Side-chain changes in a minibinder against the DNA ligase D phosphoesterase domain

The target is a DNA ligase D 3'-phosphoesterase domain-containing protein from Mycobacterium.

Target sequence: MRLSLTDYRRRRRSGGQPCFVIQHDAAGSDHYDLRLEIDGVLVSWAIPKDGRLARRTDDQPLDDAAGDVVVADSGTYANVTQYEMAECLECGHLSFRLSGEQLRCCYSLTRVREGEEETWLLIRRKEEEDDWS

Starting binder sequence: PPVRLEQRGDSFVVWVDRYSAEIRNVYDLEAFLNRIAPYLLRERGVSQNIVPAIYEYVEEAKESPDLGLVMRDFADIMRTVLQ

Modelled complex:
């Protein structure tokens, strides 16, 4: 599947879930870029390949009409909280399920340092909750 | 430095400021976190959102077969939180 911001916005307009993209940048520091669509922008983090500390990077506007994205995974995501994603982002805690070609897991991101190097802790979460035991 | 980590045979010694402990498994790490959590909250002003996230990391780490990787990650988390 070819993924571009124009194609991404087309899918969103047809009533689908918000999308995510993960890019692999093997040059330099060998990291992943995670991008989540939140309120019309792509909110982005750089994640070291073996690390759990994600550095927030510049948001990308969705009105960028061009560009092929070289991706490691892509798909939709679901917010697993009762709050809007923009509110979660402002409060510094996101919880979401990725539904990608490779990743189908729940994750959380918690802001652990603010400022110029805004840093978030990425945790892969188990979905199982035993309400009956 | 405020956070140090040393491997000593099959175990690790971690320092966070004036606190230290020998960590032989993730349950030792959990006990260490229990010991330092009030200090993090009250004396270092670590946000109340952050300490629960560190506990979630330790819970996830109970499933890891690699204590060395767990401790390296823990030290990195603490360095970031305490900068």
């Amino acid at each position: 599947m070819r993924l571009s911001l124009t194609d991404y916005r087309r899918r969103r307009r047809s009533g689908g879930q918000p999308c995510f993209v993960i890019q692999h940048d093997a040059a330099g520091s060998d990291h992943y870029d995670l991008r989540l669509e939140i309120d019309g922008v792509l909110v982005s983090w750089a994640i070291p390949k073996d690390g759990r500390l994600a550095r927030r990077t510049d948001d990308q506007p969705l009105d960028d009409a061009a560009g092929d994205v070289v991706v490691a995974d892509s798909g939709t995501y679901a917010n697993v909280t009762q709050y809007e994603m923009a509110e979660c982002l402002e409060c510094g805690h996101l919880s979401f399920r990725l539904s990608g070609e490779q990743l189908r897991c729940c994750y959380s991101l918690t802001r652990v340092r603010e400022g110029e190097e805004e840093t978030w802790l990425l945790i892969r979460r188990k979905e199982e909750e035993d309400d009956w035991s | 430095p405020p956070v140090r980590l040393e491997q000593r045979g099959d175990s690790f010694v971690v320092w966070v400021d004036r606190y230290s402990a020998e960590i032989r498994n993730v349950y030792d790490l959990e006990a260490f976190l229990n010991r330092i959590a009030p200090y993090l909250l009250r004396e270092r002003g670590v946000s109340q959102n952050i300490v629960p996230a560190i506990y979630e990391y330790v819970e996830e780490a109970k499933e890891s077969p690699d204590l060395g990787l767990v401790m390296r990650d823990f030290a990195d988390i603490m360095r970031t939180v305490l900068q």

All the structures and binding effects described here are computed predictions rather than measurements.

The first trial mutates binder isoleucine 77 to arginine, and the predicted complex is far less stable. Ile77, on helix 3, sits against the target's Leu53 and Leu121. Arginine instead hydrogen-bonds to the backbone of target Arg52 and Leu122, and the binder shifts, losing several helix 2 contacts. A charged group is probably a poor match for this leucine patch. The starting design remains the template, meaning the best design so far, on which the next trial is built.

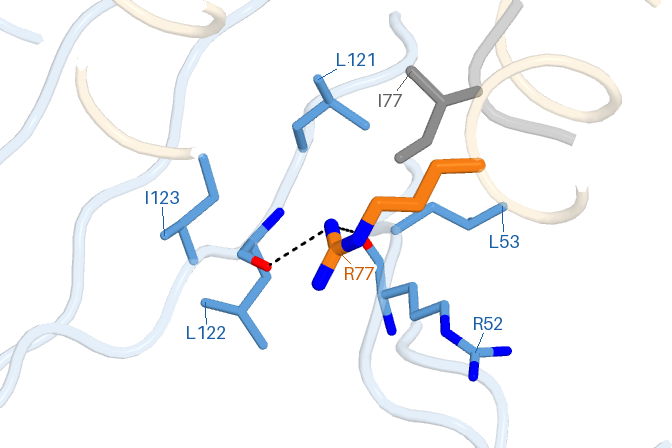
Isoleucine 77 to arginine, with the old side chain in gray, the new one in orange, and target residues including Arg52, Leu53 and Leu121 in blue. Throughout, dashed lines are the polar contacts of just the one model drawn; a bond that most other predictions lack is treated as absent in the text.

Once glutamate 60 on helix 2 is changed to tyrosine, the modelled interaction is about as strong as the template's. A salt bridge to target Arg52 gives way to a hydrogen bond and close contact with the same residue, while binder Glu56 gains a hydrogen bond to target Ser108. The trade looks even, and Glu60 stays.

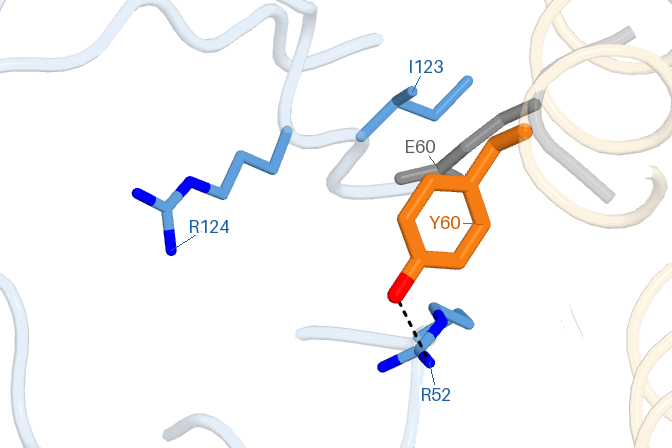
Glutamate 60 to tyrosine, beside target Arg52, Ile123 and Arg124.

Swapping asparagine 49 to tyrosine and tyrosine 57 to glutamate is expected to leave a far weaker binder. Both lie on helix 2, where Asn49 grazes target Cys91 and Thr110 and Tyr57 leans on target Arg52. The variant cannot be placed reliably on the target, so there are no new contacts to show which mutation is responsible.

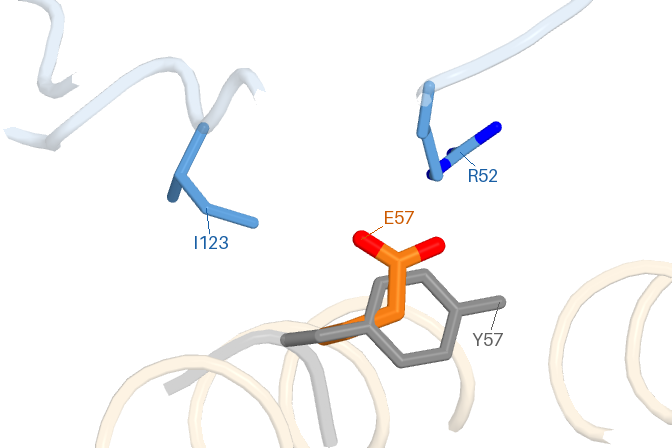
Tyrosine 57 to glutamate, with target Arg52 and Ile123.

As a result of mutating glutamate 63 to aspartate and aspartate 73 to glutamate, predicted affinity decreases. The shorter Asp63 on helix 2 loses the salt bridge to target Lys126, while the longer Glu73 on helix 3 still pairs with target Arg52. The binder shifts, and its Tyr57 and Glu60 let go of that arginine. With the charges unchanged, reach seems to matter, though the two effects cannot be separated.

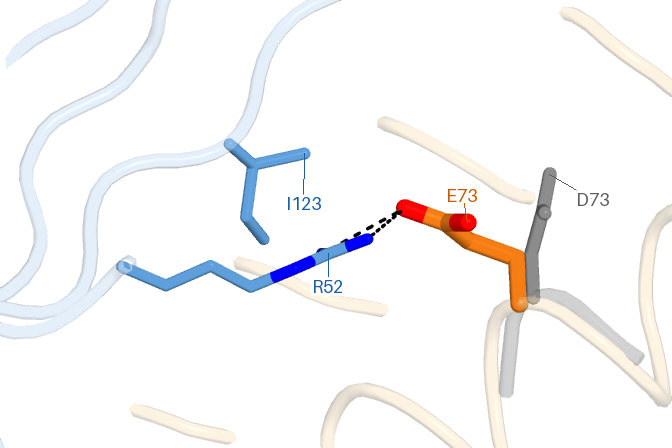
Aspartate 73 to glutamate near target Arg52 and Ile123, with the old binder laid onto the new pose.

For alanine 53 to valine together with glutamate 60 to tryptophan, the prediction is that binding is sharply down. In the template, Ala53 on helix 2 rests against target Thr110, and Glu60 pairs with target Arg52. No trustworthy bound arrangement emerges for the variant. Added bulk at either site could be the cause, as could the missing charge.

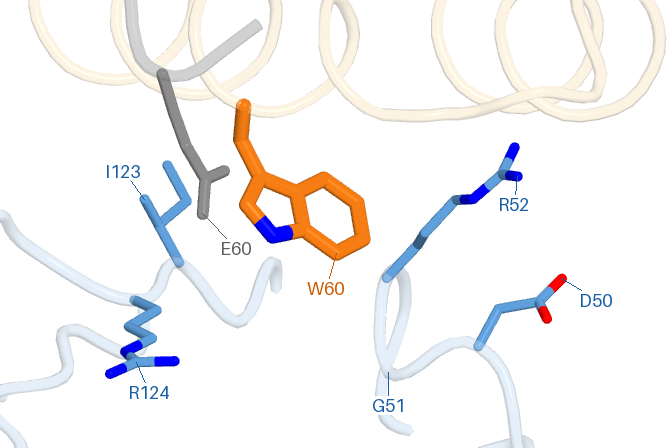
Glutamate 60 to tryptophan, near target Asp50, Arg52, Ile123 and Arg124.

Following the mutation of binder tyrosine 57 to glutamine, the modelled complex is less stable. Glutamine still lies against target Arg52, so the contact survives. My reading is that a broad aromatic ring offers arginine a better surface than a flexible amide does.

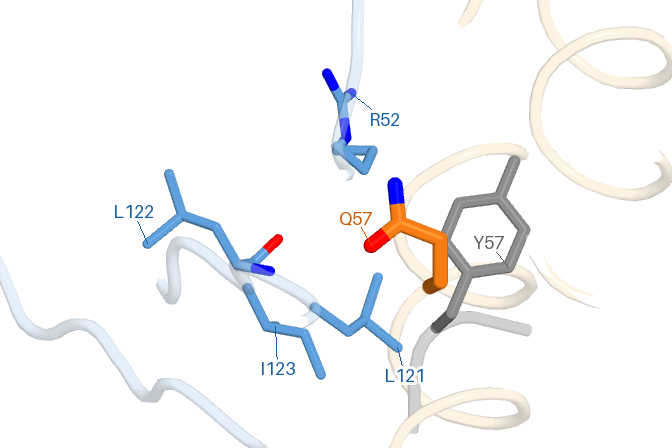
Tyrosine 57 to glutamine, with target Arg52, Leu121 and Ile123.

Once isoleucine 50 on helix 2 becomes valine, the predicted interaction is strengthened. Both side chains touch target Val112, and the neighbouring binder Asn49 now meets target His93. Being one carbon smaller, valine may let this end of the helix settle more comfortably. The Val50 variant becomes the template.

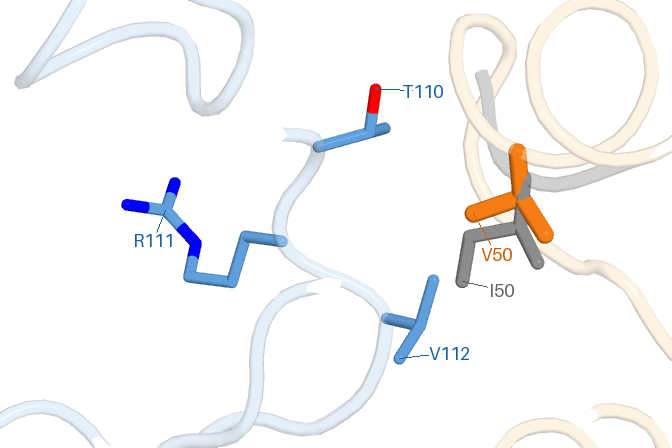
Isoleucine 50 to valine, beside target Thr110, Arg111 and Val112.

Swapping alanine 53 to lysine should, by prediction, leave a much weaker binder. Alanine puts just a methyl group against target Thr110, and with lysine there is no dependable placement of the binder. The likely reason is that a long, charged side chain has no room here.

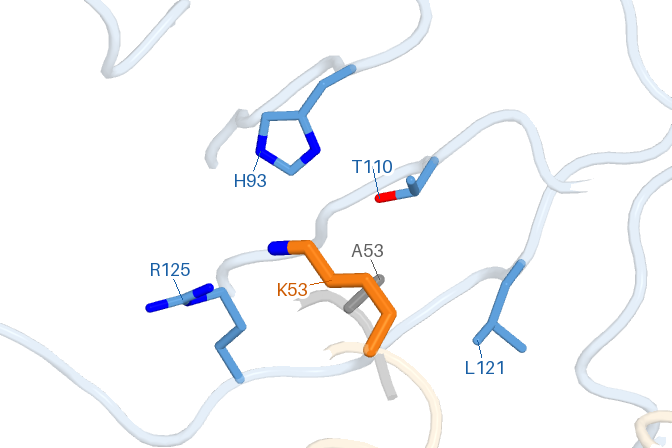
Alanine 53 to lysine, among target His93, Thr110, Leu121 and Arg125.

As a result of changing asparagine 49 to methionine and threonine 80 to valine, computed affinity roughly holds. Met49 keeps the contact with target His93 and adds Cys91. On helix 3, Val80 stays against target Arg113 and Thr119 but loses Leu53. The mutations may each be neutral or may cancel, and neither is carried forward.

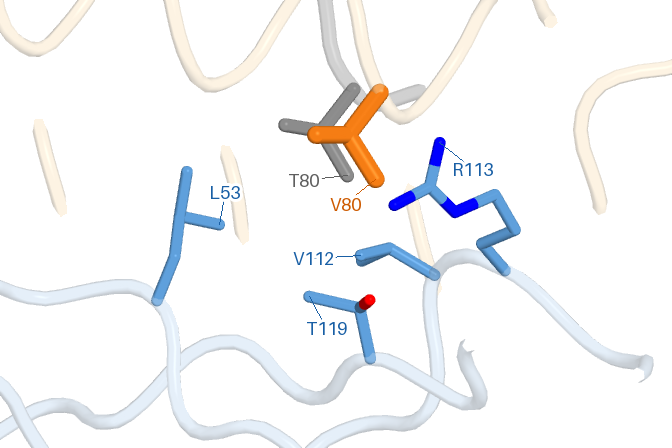
Threonine 80 to valine, with target Leu53, Val112, Arg113 and Thr119.

For binder tyrosine 57 to glutamate on its own, the call is that predicted binding is far down. Tyrosine touches both Arg52 and Ile123 of the target. Glutamate forms a salt bridge with Arg52 but gives up Ile123, while binder Glu60 loses its own bridge to that arginine and binder Asn49 leaves target His93. The new charge pair apparently just replaces an existing one, at the cost of the ring.

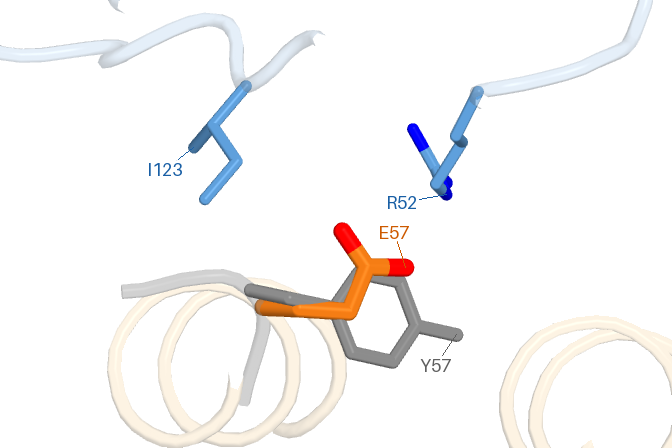
Tyrosine 57 to glutamate, beside target Arg52 and Ile123.

Following the change of binder aspartate 73 to asparagine, the complex is predicted to be more stable. Aspartate forms a salt bridge with target Arg52, whereas asparagine hydrogen-bonds to the backbone of target Asp50. Binder Leu69 also comes against Asp50, although Asn49 loses touch with target His93. A neutral amide can donate a hydrogen bond and plausibly approaches the acidic Asp50 more easily than a carboxylate can. Asn73 joins the template.

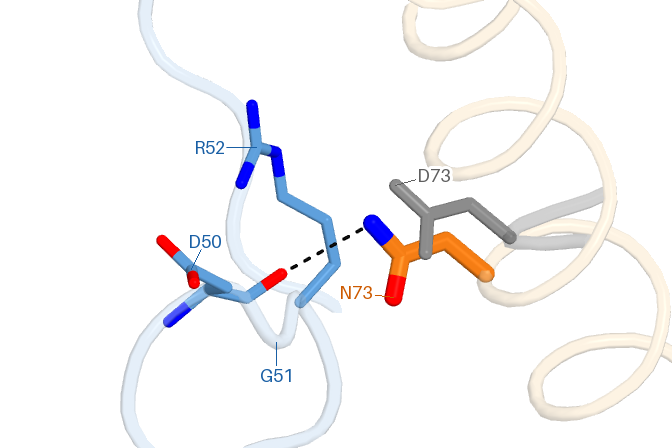
Aspartate 73 to asparagine, next to target Asp50, Gly51 and Arg52.

Once glutamate 56 on helix 2 is mutated to threonine, the modelled interaction is badly undermined. Glutamate lies along target Ile123 and forms a salt bridge with target Arg125. Threonine keeps only the Ile123 contact, and the binder moves on the target. It probably lacks the length and charge to engage polar partners beyond the isoleucine.

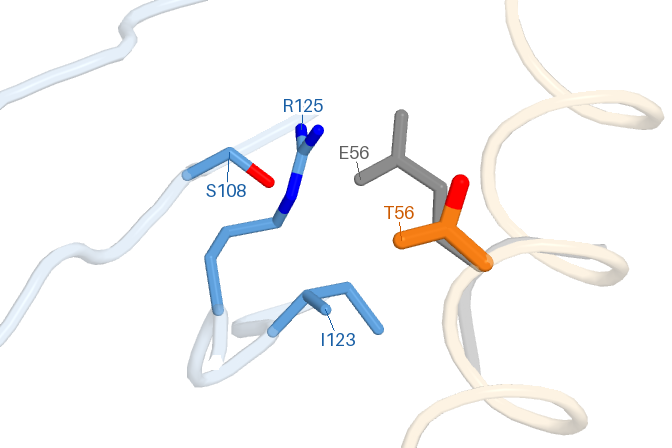
Glutamate 56 to threonine, with target Ser108, Ile123 and Arg125.

Swapping asparagine 73 to lysine is predicted to give a far weaker binder. Lysine makes a salt bridge with target Asp50 in place of the backbone hydrogen bond. Helix 2 picks up contacts with target His93 and Ser108, but binder Leu69 comes off Asp50 and binder Ile77 comes off target Leu53. The longer side chain seems to spoil the fit of helix 3 by more than the charge pair repays.

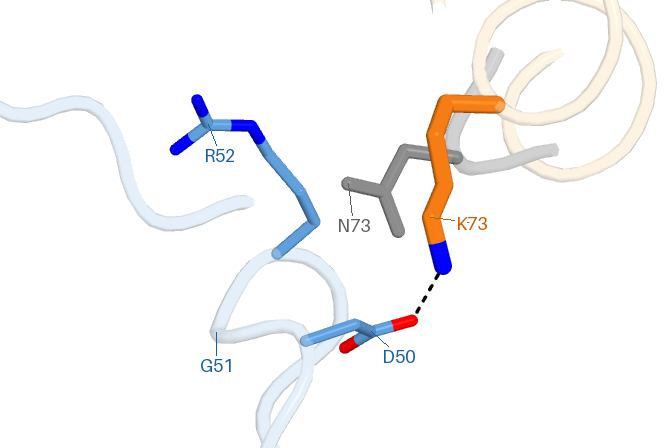
Asparagine 73 to lysine, next to target Asp50, Gly51 and Arg52.

As a result of mutating alanine 53 to leucine and glutamate 56 to isoleucine, expected affinity falls steeply. The new side chains still touch target Thr110 and Ile123 respectively, but the bridge to target Arg125 is gone and binder Val81 parts from target Val112. Earlier single mutations suggest that both positions are sensitive, so either could contribute.

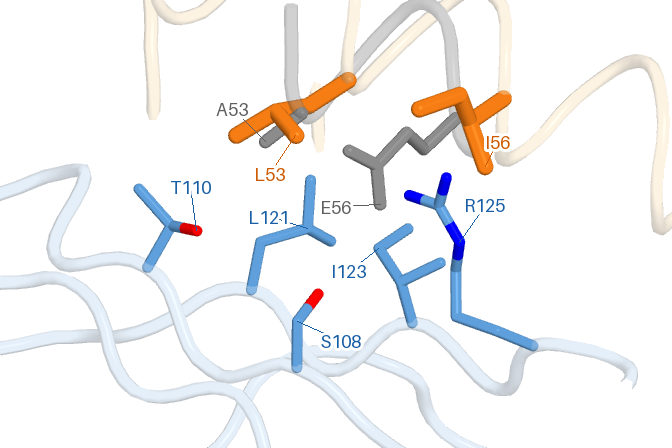
Alanine 53 to leucine and glutamate 56 to isoleucine, facing target Thr110, Ile123 and Arg125.

For leucine 41 to arginine with asparagine 49 to methionine, predicted binding is essentially flat. Position 41, on helix 1, makes no lasting contact with the target in either form. Met49, like the asparagine, only brushes the surface around target Cys91, His93 and Thr110. Little changes at the interface, and the template stays as it is.

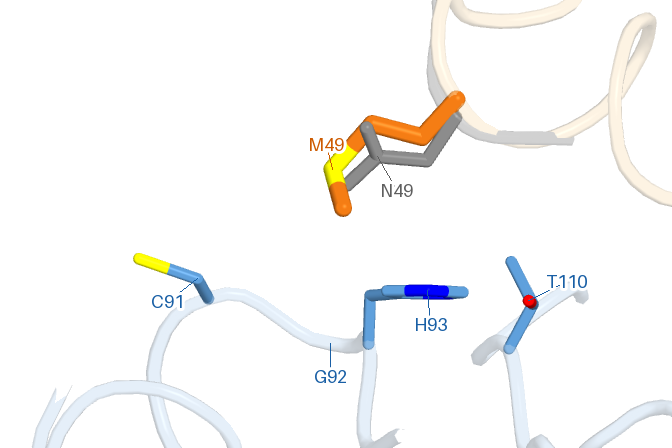
Asparagine 49 to methionine, near target Cys91, Gly92, His93 and Thr110.

Following the mutation of leucine 69 to glutamate on helix 3, the computed complex is much less stable. Leucine rests against target Asp50, but glutamate hardly reaches it, and binder Asn73 loses its hydrogen bond to that residue's backbone. Repulsion between the two carboxylates is the natural inference.

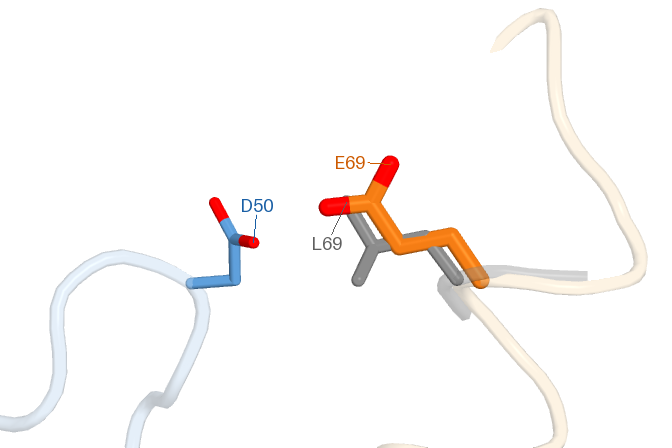
Leucine 69 to glutamate, beside target Asp50.

Once asparagine 49 is changed to glutamine and proline 52 to asparagine, the predicted interaction is stronger. Where Asn49 only skims the surface, the longer Gln49 hydrogen-bonds to the backbone of target Cys91 and Gly92 and lies against Thr110. Binder Glu56 also gains a hydrogen bond to target Ser108. Position 52 has no persistent target contact before or after, but removing a proline may steady helix 2, so neither mutation can take sole credit. Both enter the template.

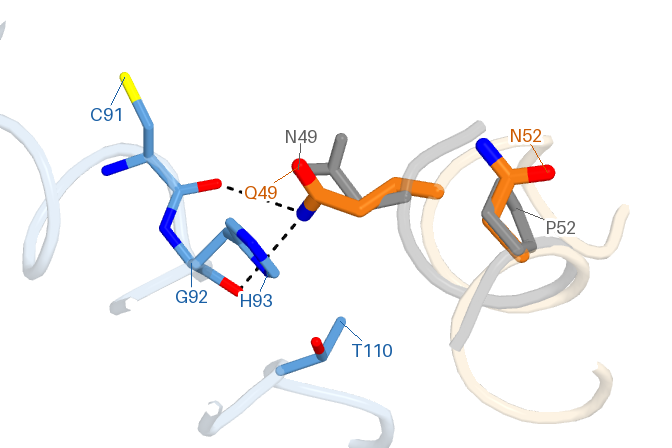
Asparagine 49 to glutamine and proline 52 to asparagine, with target Cys91, Gly92, His93 and Thr110.

Swapping leucine 69 to lysine is expected to leave about as good a binder. Lysine keeps the contact with target Asp50 and adds a salt bridge to it, while binder Glu63 slips off target Lys126. An exposed charge pair often gains little over contact with water, which may apply here. Leu69 is kept.

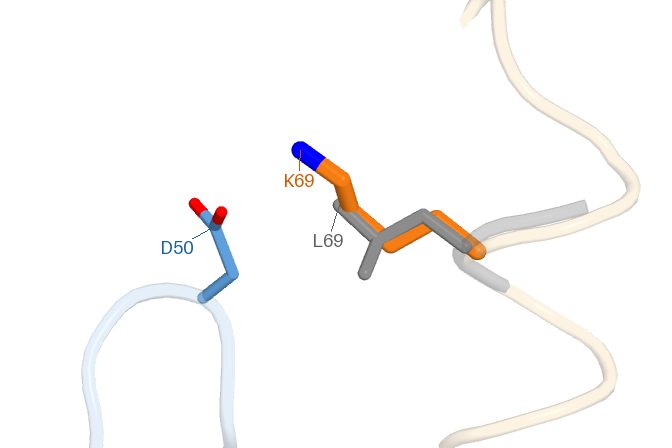
Leucine 69 to lysine, beside target Asp50.

As a result of changing binder glutamine 49 to leucine, modelled affinity stays about level. Leucine gives up the backbone hydrogen bonds but sits against target His93 and Thr110. Nonpolar contact appears to make up for them, and the template retains Gln49.

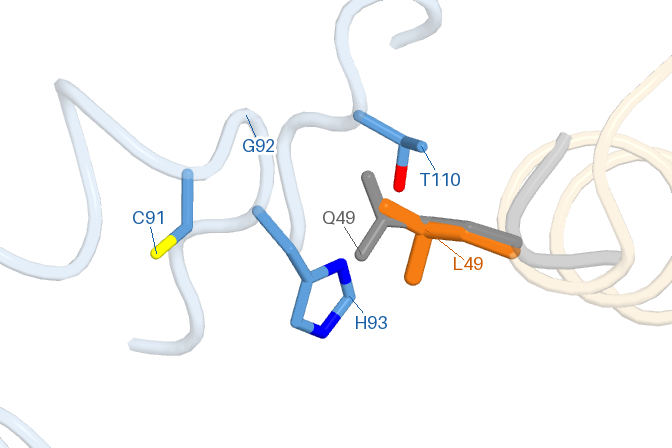
Glutamine 49 to leucine, near target Cys91, Gly92, His93 and Thr110.

The best design in the series combines isoleucine 50 to valine, aspartate 73 to asparagine, asparagine 49 to glutamine and proline 52 to asparagine. It is predicted to bind far better than the start, with a confidently modelled interface.

Final binder sequence: PPVRLEQRGDSFVVWVDRYSAEIRNVYDLEAFLNRIAPYLLRERGVSQQVVNAIYEYVEEAKESPDLGLVMRNFADIMRTVLQ

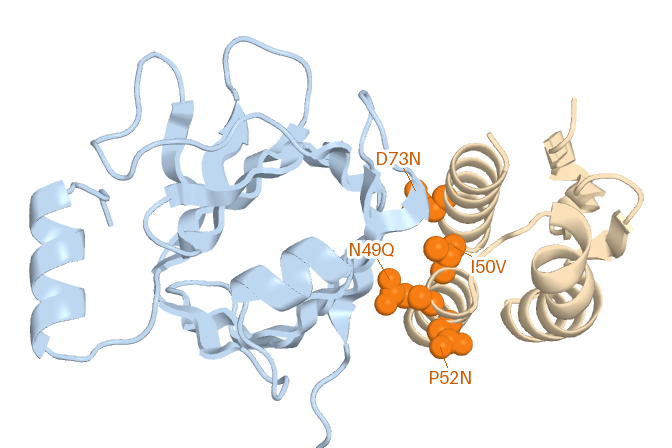
The whole final complex, with the target in pale blue, the binder in pale orange and the side chains that differ from the start as orange spheres.

For this target, the predictions favor a binder that fits helices 2 and 3 closely against the strands and nearby loops. On helix 2, they prefer compact side chains facing the strands, with valine at 50 against target Val112 and alanine at 53 against target Thr110. Glutamate suits position 56, where it ends up reaching target Ile123 and Ser108, and tyrosine suits 57, against target Arg52 and Ile123. There is more freedom at binder position 49, which takes glutamine or leucine, and at 60, which takes glutamate or tyrosine.

On helix 3, the predictions favor hydrophobic isoleucine at 77 over target Leu53 and Leu121, a neutral amide at 73 for the backbone of target Asp50, and leucine or lysine at 69 beside that same aspartate. Binder Thr80, Val81 and Gln83 complete the interface around target Val112 and Arg113.

The changes to avoid in the binder, by these predictions, are bulk at 53, a short uncharged residue at 56, loss of the ring at 57, an acid at 69, and long positive side chains at 73 or 77. A new salt bridge is not enough by itself: those made by Glu57 and Lys73 come with lost contacts elsewhere and far weaker predicted binding.